# Changing a minibinder against PhoB

The target is the phosphate regulon transcriptional regulatory protein PhoB.

Target sequence: MYGSILVVDDDATIRELLAGNLSNAGYRVSCAHDVPGAEAALRDMRPDLALLDWVLPGTSGVTFARQLRSDQRTAHVSIIVVSGRSAEQDRVAALESGADDYVTKPFSMRELLARIKAVLRRRAPQRGDEIVEIAGLRFDPAARRVSAGDEDIELWATEYRLLHFFMTHPERVFSRAKLLDEVWGDHVFVEERTVDVHIRRLRQALEATGHGDLIETVRGVGYRLRSQPPRPMTLAGRAPRREPAVAAPRVTAP

Starting binder sequence: MTEEERQAERQLRFFRNYLEYLKRQVEENEDEGDPISADHIRYLFEDSGVGFFDVSNFSPEQLEELRRAKEEFYEFIREYAKRQ

Here is the predicted structure of the unmutated complex.
């Protein structure tokens, strides 16, 4: 499950449409038809993102966005305001109330899903330019370089993105569907077997430096990157220095 | 019904709900004096339409229902364009 979303819209058709599509995309969804309902839902869940209709009975969606931003418990929740016809001043007002994005009705479902994914990707700064090193494999996003020791590893764009995703989530098992979502983006026409091809290509690119075994197949489930390969006995000298990079604990975490 | 057929039925329901949403929005915008162009409605339909679904699991009946819904909405767009 990718995350949790609170949908606040007084139109039952819109709530059903959004809940269905977001759930199908792997999100946990809660719905409310007004601000009191949304506040009740917030007591039971902590959403990663709120989709707020501007026009709600009683308290407006932009007023609620300000309320969410002013409360330390919810200030971090990503907010997308969804609104009917919009003048430019309405878009500005929503963004000034603390919304991360503003979407006009009628909306493209594909575009809305892409905006949600983009906003959630930015929620907490992972150090996107931060160097990640696992088992001697070094990923430098700022320089767009992958290396092992002094040896550069050339990766094509998909393998590059795939490796970065794995290295920032070591030990976690990801299904083919999840990998499609995270690495390929909007990909409803890309077959899950495409993931297998790119995993094979990634392993092959890593083989020359001995890192091909880091990408593990978990039968019946998917793939993961191990933070340590199977270890051969080292006779003398020290093994390469090892730092726990997973959740580099709290380098960036709250 | 297989799990794949149940998933396809949910997708069809969501698609039909989206088409009804678009039709309602067109009518509401007309009533408020701010009509949405027919080209814009076509864009939304095509961008969020069947290309968004994996239809490989659809039964022949579900494929026909999808085709009919698409034809009906193109007819709606065509009639709407005449009024603009």
């Amino acid at each position: 499950m990718y995350g949790s979303i609170l949908v606040v819209d007084d139109d039952a058709t819109i709530r059903e449409l959004l809940a269905g599509n977001l759930s199908n995309a792997g999100y946990r969804v809660s719905c409310a038809h007004d601000v009191p309902g949304a506040e009740a839902a917030l007591r039971d869940m902590r959403p990663d993102l709120a989709l707020l209709d501007w026009v709600l009975p009683g308290t407006s969606g932009v007023t609620f966005a300000r309320q969410l931003r002013s409360d330390q418990r919810t200030a971090h929740v990503s907010i997308i305001v969804v609104s009917g016809r919009s003048a430019e001043q309405d878009r500005v007002a929503a963004l000034e109330s603390g919304a991360d994005d503003y979407v006009t009705k009628p909306f493209s479902m594909r575009e809305l899903l892409a905006r949600i994914k983009a906003v959630l990707r930015r929620r907490a700064p992972q150090r996107g330019d931060e160097i990640v090193e696992i088992a001697g494999l070094r990923f430098d996003p700022a320089a767009r370089r992958v290396s092992a020791g002094d040896e550069d590893i050339e990766l094509w764009a998909t393998e590059y993105r795939l490796l970065h995703f794995f290295m920032t989530h070591p030990e976690r098992v990801f299904s083919r569907a999840k990998l499609l979502d995270e690495v390929w983006g909007d990909h409803v026409f890309v077959e899950e077997r495409t993931v297998d091809v790119h995993i094979r290509r990634l392993r092959q690119a890593l083989e020359a430096t001995g890192h091909g075994d880091l990408i593990e197949t978990v039968r019946g489930v998917g793939y993961r990157l191990r933070s340590q390969p199977p270890r051969p006995m080292t006779l003398a000298g020290r093994a390469p220095r090892r730092e726990p990079a997973v959740a580099a604990p709290r380098v960036t975490a709250p | 019904m297989t799990e794949e057929e149940r998933q396809a039925e949910r997708q069809l329901r969501f698609f039909r709900n989206y088409l009804e949403y678009l039709k309602r929005q067109v009518e509401e915008n007309e009533d408020e004096g701010d009509p949405i162009s027919a080209d814009h409605i076509r864009y939304l339909f095509e961008d969020s339409g069947v290309g968004f679904f994996d239809v490989s699991n659809f039964s022949p009946e579900q494929l026909e229902e999808l085709r009919r819904a698409k034809e009906e909405f193109y007819e709606f767009i065509r009639e709407y364009a005449k009024r603009q």

All structures and effects on binding here are computed predictions, not measurements.

## E32D

What happens when the binder's Glu32, in helix 1, is shortened to aspartate?

E32D is predicted to leave binding about the same. Glu32 forms a salt bridge with the target's Arg85, whereas Asp32 keeps the charge but finds no steady partner. The binder's Phe14 also gains contact with the target's Asn24, and its Asp47 stops packing against the target's Arg110. The starting sequence remains the working design.

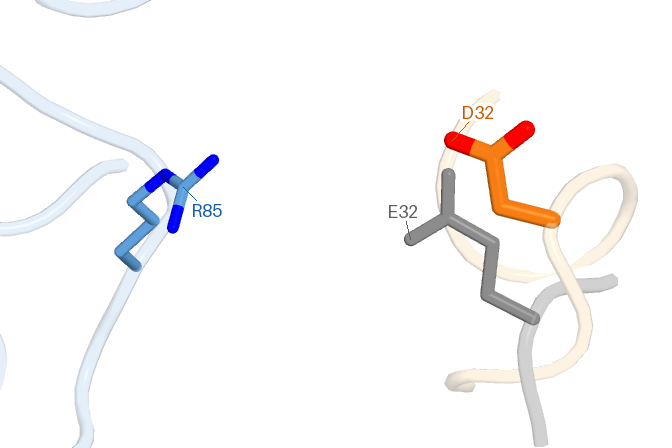
E32D beside the target's Arg85, with the old side chain in gray, the new one in orange and target residues in blue. These views use one predicted model apiece and draw its polar contacts as dashes; the text goes by what most predictions agree on, which may be fewer bonds.

## N29W

How does tryptophan fare in place of the binder's Asn29, in helix 1?

The change is predicted to impair binding and is dropped. Asn29 only grazes the target's Arg85, and the variant has no reliable docked position. A large ring may be hard to fit here, though no modelled contact shows why.

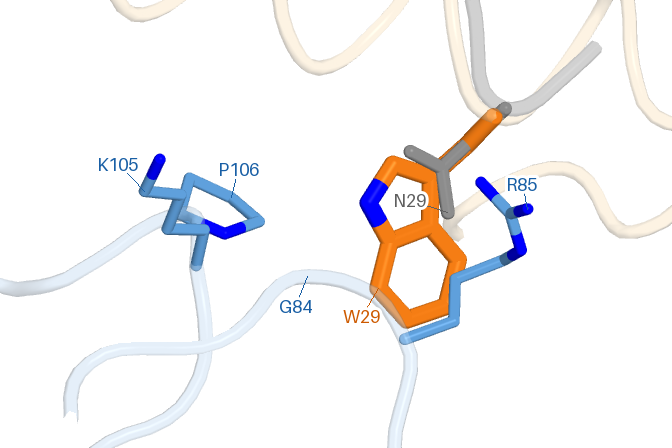
N29W laid onto the earlier design's pose, near the target's Gly84, Arg85, Lys105 and Pro106.

## Q25L

Can leucine stand in for the binder's Gln25, also in helix 1?

Q25L is predicted to impair binding, so glutamine stays. Gln25 lies against the target's Lys105 and Pro106, but with leucine the binder cannot be placed confidently. A branched hydrocarbon may suit the lysine's surroundings less well than a flexible chain with a polar tip.

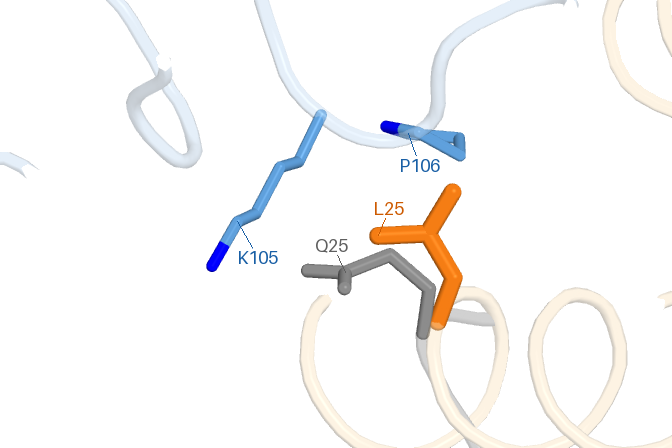
Q25L laid onto the earlier design's pose, with the target's Lys105 and Pro106.

## E32G

What if the binder's Glu32 loses its side chain altogether?

Predicted binding hardly moves with E32G, and the change is not kept. Glycine makes no lasting contact with the target. Since both aspartate and glycine give up the salt bridge to the target's Arg85 without evident cost, that bridge appears dispensable.

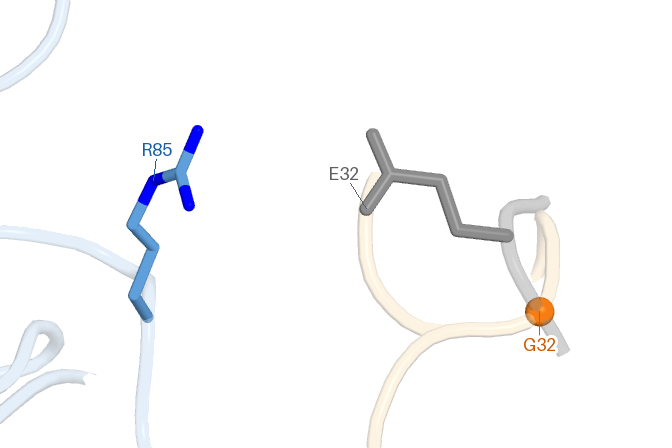
E32G beside the target's Arg85.

## L22S

What does serine do in place of the binder's Leu22, in helix 1?

This variant is predicted to impair binding and is set aside. Leu22 just brushes the target's Pro106, yet the serine variant yields no trustworthy model of the complex. So slight a contact hardly explains the result; leucine may also support the binder's own fold.

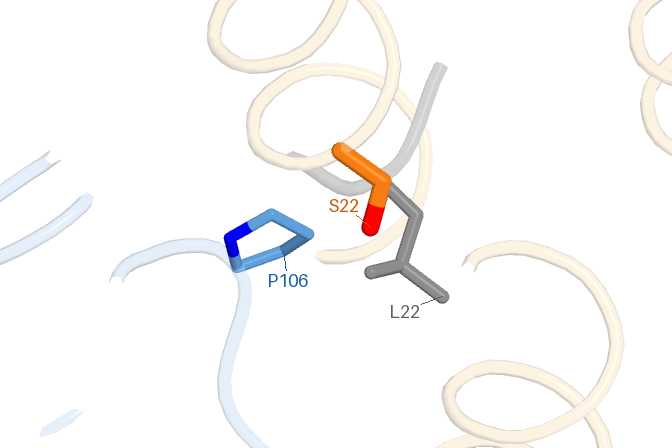
L22S laid onto the earlier design's pose, near the target's Pro106.

## Y18R

How does the binder respond to arginine in place of its Tyr18, in helix 1?

Y18R is predicted to impair binding, and tyrosine is retained. Tyr18 packs against the target's Leu17 and hydrogen-bonds to the backbone of its Phe107. With arginine, the binder's placement becomes uncertain. Arginine can donate hydrogen bonds, but it brings a charge and no aromatic ring to a largely nonpolar spot.

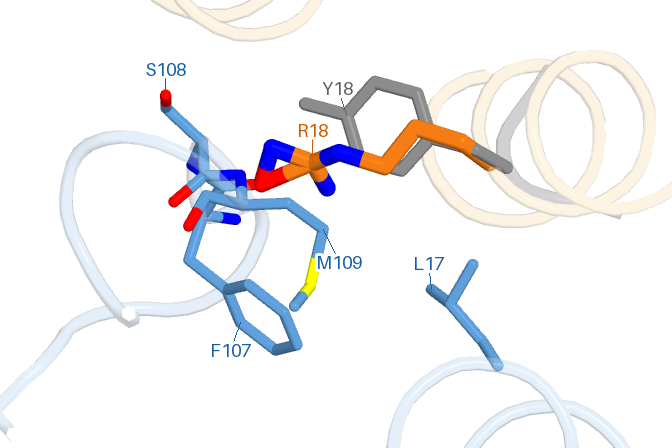
Y18R with the target's Leu17, Phe107, Ser108 and Met109.

## F52L

What follows from replacing Phe52, in the binder's loop after helix 2, with leucine?

F52L is predicted to have little effect on binding and is not adopted. Phe52 rests on the target's Met109, Arg110 and Leu113, while the smaller leucine holds no steady contact. This packing seems less important than it looks.

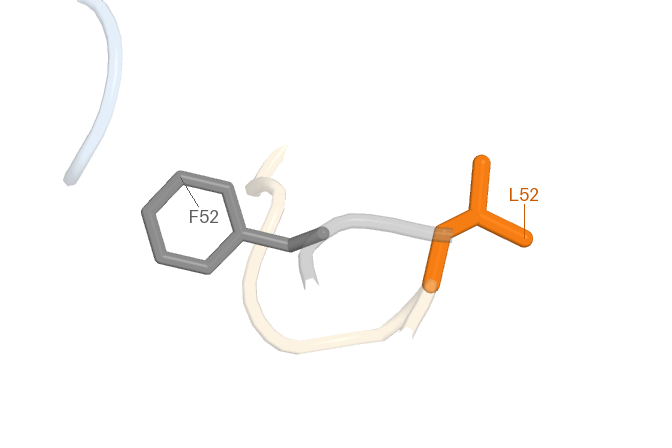
F52L with the old binder laid onto the new pose, and no target residue close enough to be drawn.

## Y18S

Can serine, which also has a hydroxyl, replace the binder's Tyr18?

Y18S is predicted to impair binding, leaving the working design as it is. No convincing docked arrangement emerges. Serine is probably too short either to cover the target's Leu17 or to bring its hydroxyl to the backbone of the target's Phe107.

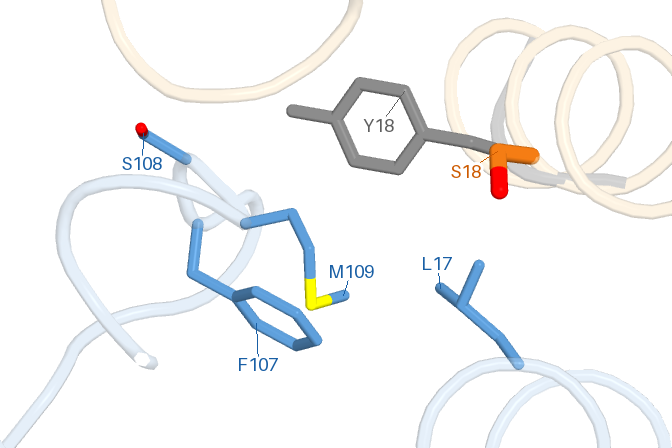
Y18S laid onto the earlier design's pose, with the target's Leu17, Phe107, Ser108 and Met109.

## Y18W

What about another aromatic residue, tryptophan, at binder position 18?

Tryptophan is also predicted to impair binding and is discarded. The position of this variant on the target is again unresolved. Tryptophan is wider than tyrosine and holds its hydrogen-bond donor elsewhere, so it may be unable to pack on the target's Leu17 and reach the Phe107 backbone at once.

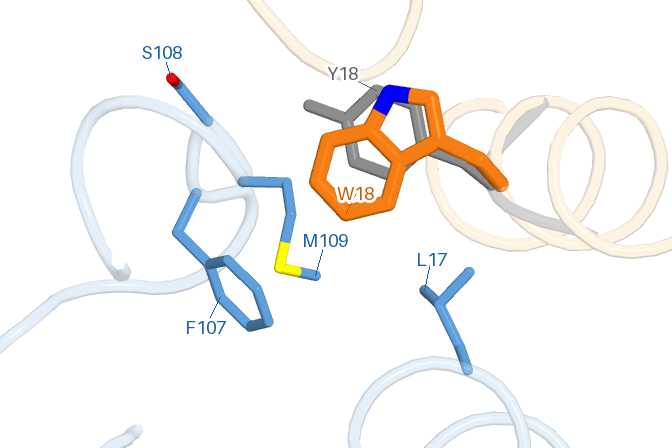
Y18W with the target's Leu17, Phe107, Ser108 and Met109.

## N17L

What happens when the binder's Asn17, in helix 1, becomes leucine?

N17L is predicted to improve binding greatly, and the variant becomes the working design. Asn17 makes only glancing contact with the target's Thr13 and Glu16, whereas leucine packs against Glu16. It plausibly covers the hydrocarbon stem of that glutamate better than a polar amide can. Leucine also favors a helix more than asparagine does, which may help account for so large an effect.

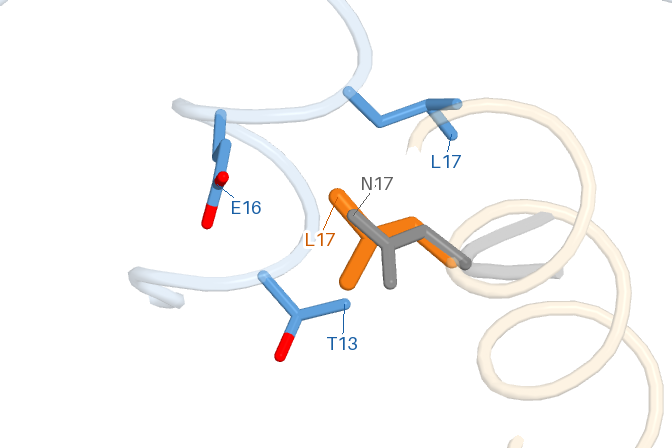
N17L with the target's Thr13, Glu16 and Leu17.

## F14L

How does leucine compare with the binder's Phe14, one helical turn earlier?

F14L is predicted to improve binding and joins N17L in the working design. Both side chains pack on the target's Gly20, and the binder's Gln25 loses contact with the target's Lys105, so the contacts alone do not explain the gain. Glycine leaves the target's helix backbone exposed, and leucine may fit that shallow surface better than a rigid ring.

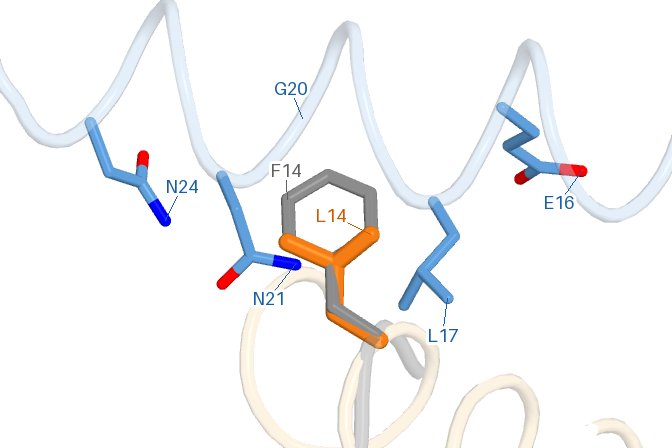
F14L with the target's Glu16, Leu17, Gly20, Asn21 and Asn24.

## D34N

Does the charge matter at Asp34, in the loop between binder helices 1 and 2?

D34N leaves predicted binding essentially unchanged, so aspartate stays. Asp34 forms a salt bridge with the target's Arg85 in the starting design, but in the working design it merely skims the target's Ser86. Asparagine does the same, suggesting that the charge contributes little.

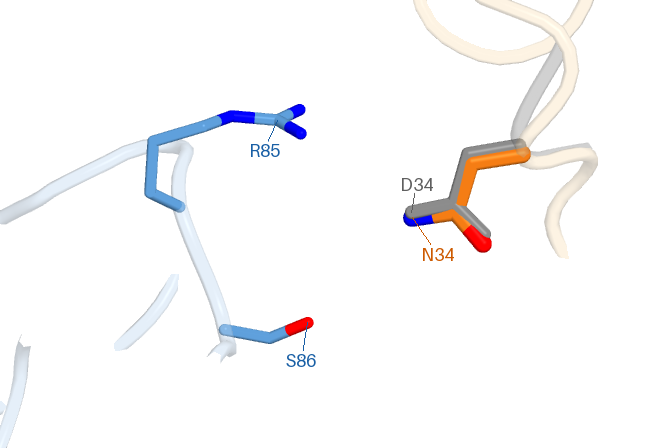
D34N near the target's Arg85 and Ser86.

## Q25E

What does a negative charge do in place of the binder's Gln25?

Q25E is predicted to make no real difference to binding and is not carried forward. Glutamate has nearly the shape of glutamine and packs on the target's Pro106 just as glutamine does. No salt bridge to the target's nearby Lys105 appears.

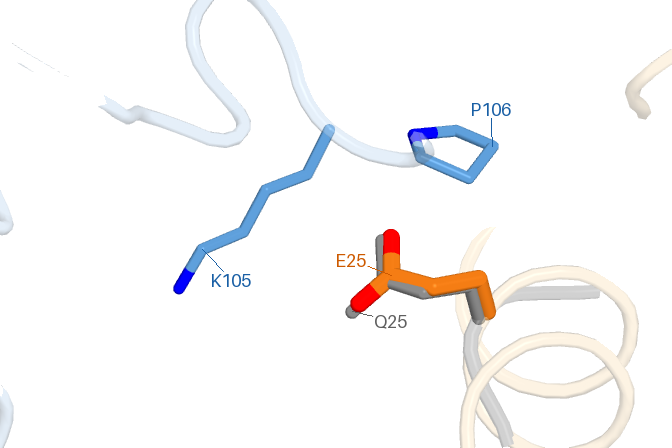
Q25E with the target's Lys105 and Pro106.

## R10F

What comes of phenylalanine in place of the binder's Arg10, early in helix 1?

Binding is predicted to stay about level with R10F, and the working design keeps arginine. Arg10 has no steady target partner, while Phe10 packs on the target's Gly20. Elsewhere, the binder's Leu17 meets the target's Leu17, its Arg24 hydrogen-bonds to the target's Thr13, and its Gln25 regains the target's Lys105. Added contacts need not mean stronger predicted binding.

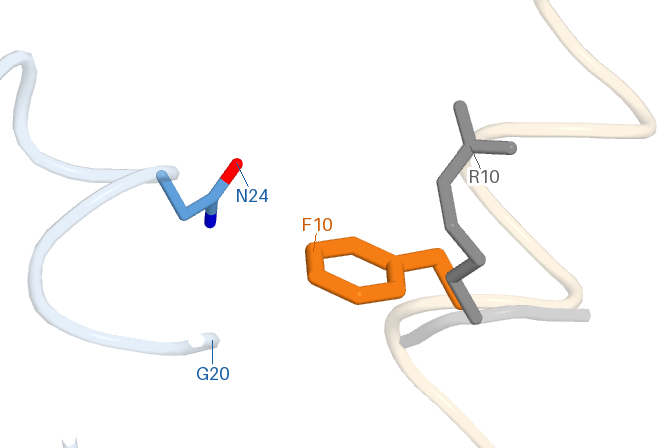
R10F with the target's Gly20 and Asn24.

## Y21F

What happens when the binder's Tyr21, in helix 1, loses its hydroxyl?

Y21F is predicted to improve binding and enters the working design alongside N17L and F14L. Tyr21 packs on the target's Ile14, Leu17, Pro106 and Phe107, and hydrogen-bonds to the Phe107 backbone. Phenylalanine gives up that bond, keeps the packing and also reaches the target's Lys105.

Nearby, the binder's Leu17, Tyr18 and Glu20 gain packing against the target's Leu17, Met109 and Thr13, respectively. The hydrogen bond may not repay the cost of burying a hydroxyl in this mostly nonpolar site, and a plain ring may let its neighbors settle closer.

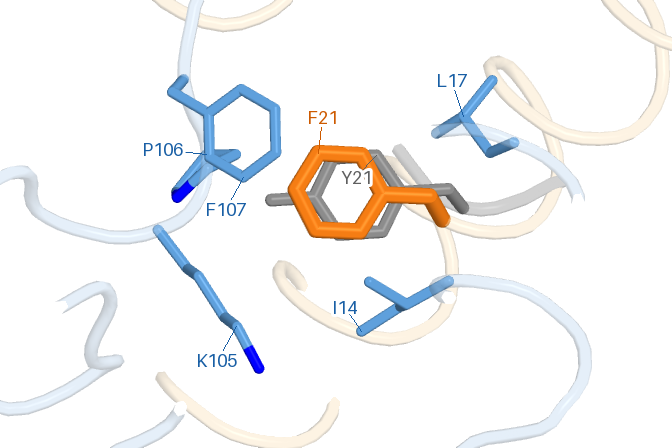
Y21F with the target's Ile14, Leu17, Lys105, Pro106 and Phe107.

## Y18W revisited

How does tryptophan fare at binder position 18 with Leu14, Leu17 and Phe21 around it?

Y18W is again predicted to impair binding, so Tyr18 stays. Tryptophan packs on the target's Leu17 and Met109 as tyrosine does, but lacks the hydrogen bond to the Phe107 backbone. The binder's Ser48 also loses its packing on the target's Ser108, and its Ser48 and Gly51 lose hydrogen bonds to the target's Arg110.

Taken with the arginine and serine variants, this suggests that the site needs both tyrosine's shape and its precisely placed hydroxyl.

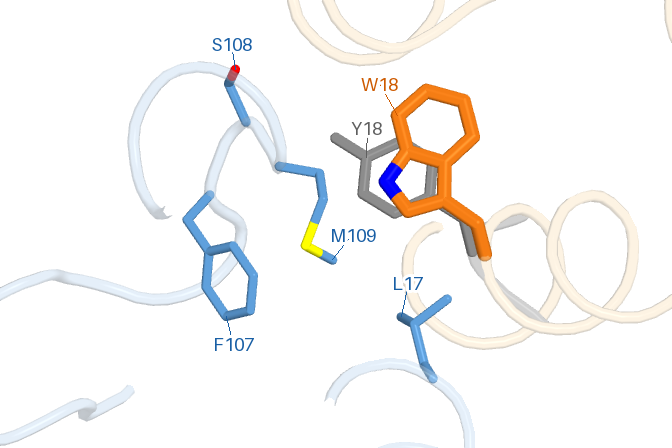
Y18W with the target's Leu17, Phe107, Ser108 and Met109.

## R13T

What is the effect of threonine in place of the binder's Arg13, in helix 1?

No appreciable shift in binding is predicted for R13T, which is not kept. Arg13 lies along the target's Glu16 and forms a salt bridge with it, while the short, neutral threonine scarcely reaches it. Water may compete for this charge pair, leaving it little net value.

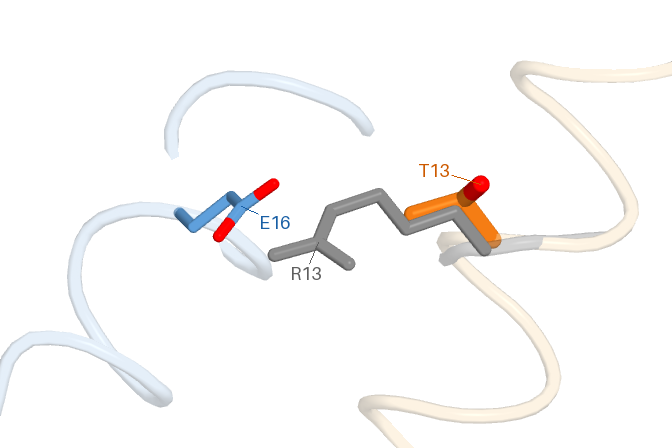
R13T beside the target's Glu16.

## Q25E revisited

How does glutamate at binder position 25 behave now that Phe21 is present?

Q25E is once more predicted to leave binding much as it is, and glutamine stays. Both residues pack on the target's Lys105 and Pro106. The binder's Glu20 loses contact with the target's Thr13, and its Asp34 loses a hydrogen bond to the target's Ser86, without evident cost.

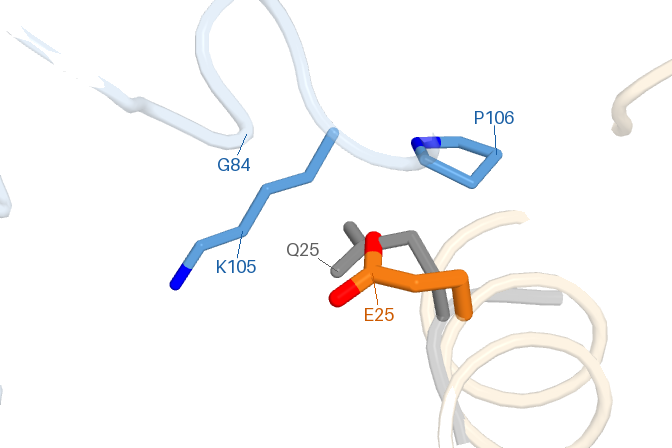
Q25E with the target's Gly84, Lys105 and Pro106.

## The resulting design

The best design combines N17L, F14L and Y21F. It is predicted to bind far better than the start, with a confidently modelled interface.

Final binder sequence: MTEEERQAERQLRLFRLYLEFLKRQVEENEDEGDPISADHIRYLFEDSGVGFFDVSNFSPEQLEELRRAKEEFYEFIREYAKRQ

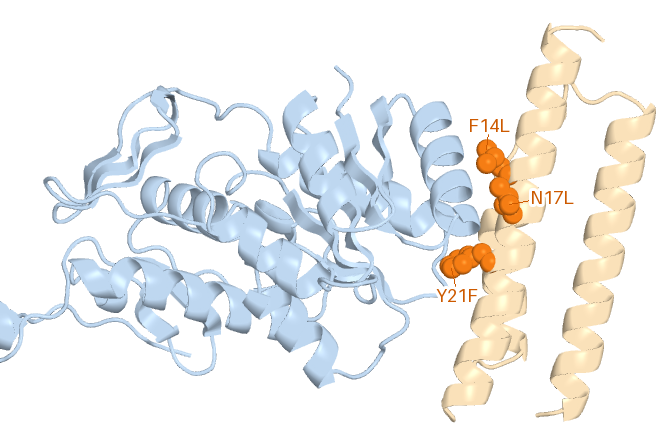
The final complex, with the target in pale blue, the binder in pale orange and side chains that differ from the start as orange spheres.

## What PhoB wants from a binder

The predictions favor well-fitted nonpolar side chains along binder helix 1. They favor leucine at position 14 over the target's Gly20, leucine at 17 against the target's Thr13, Glu16 and Leu17, and phenylalanine at 21 among the target's Ile14, Leu17, Lys105, Pro106 and Phe107. Position 18 does best with tyrosine, which combines packing with a hydrogen bond to the target's Phe107 backbone. Beside the target's Pro106, the predictions favor keeping the binder's Leu22 and a polar glutamine or glutamate at 25.

In helix 2, the binder's Leu44, Asp47 and Ser48 meet the target's stretch from Pro106 to Arg110, while its Arg24 in helix 1 pairs with the target's Asp11. No variant changes these residues, so their importance is untested. Binder positions 10, 13, 32, 34 and 52 tolerate the changes tried, and the salt bridges from 13 and 32 appear optional.

The predictions argue against arginine, serine or tryptophan at binder position 18, serine at 22, leucine at 25 and tryptophan at 29. They favor close nonpolar packing around the target's Leu17 and Pro106, with Tyr18's backbone hydrogen bond preserved.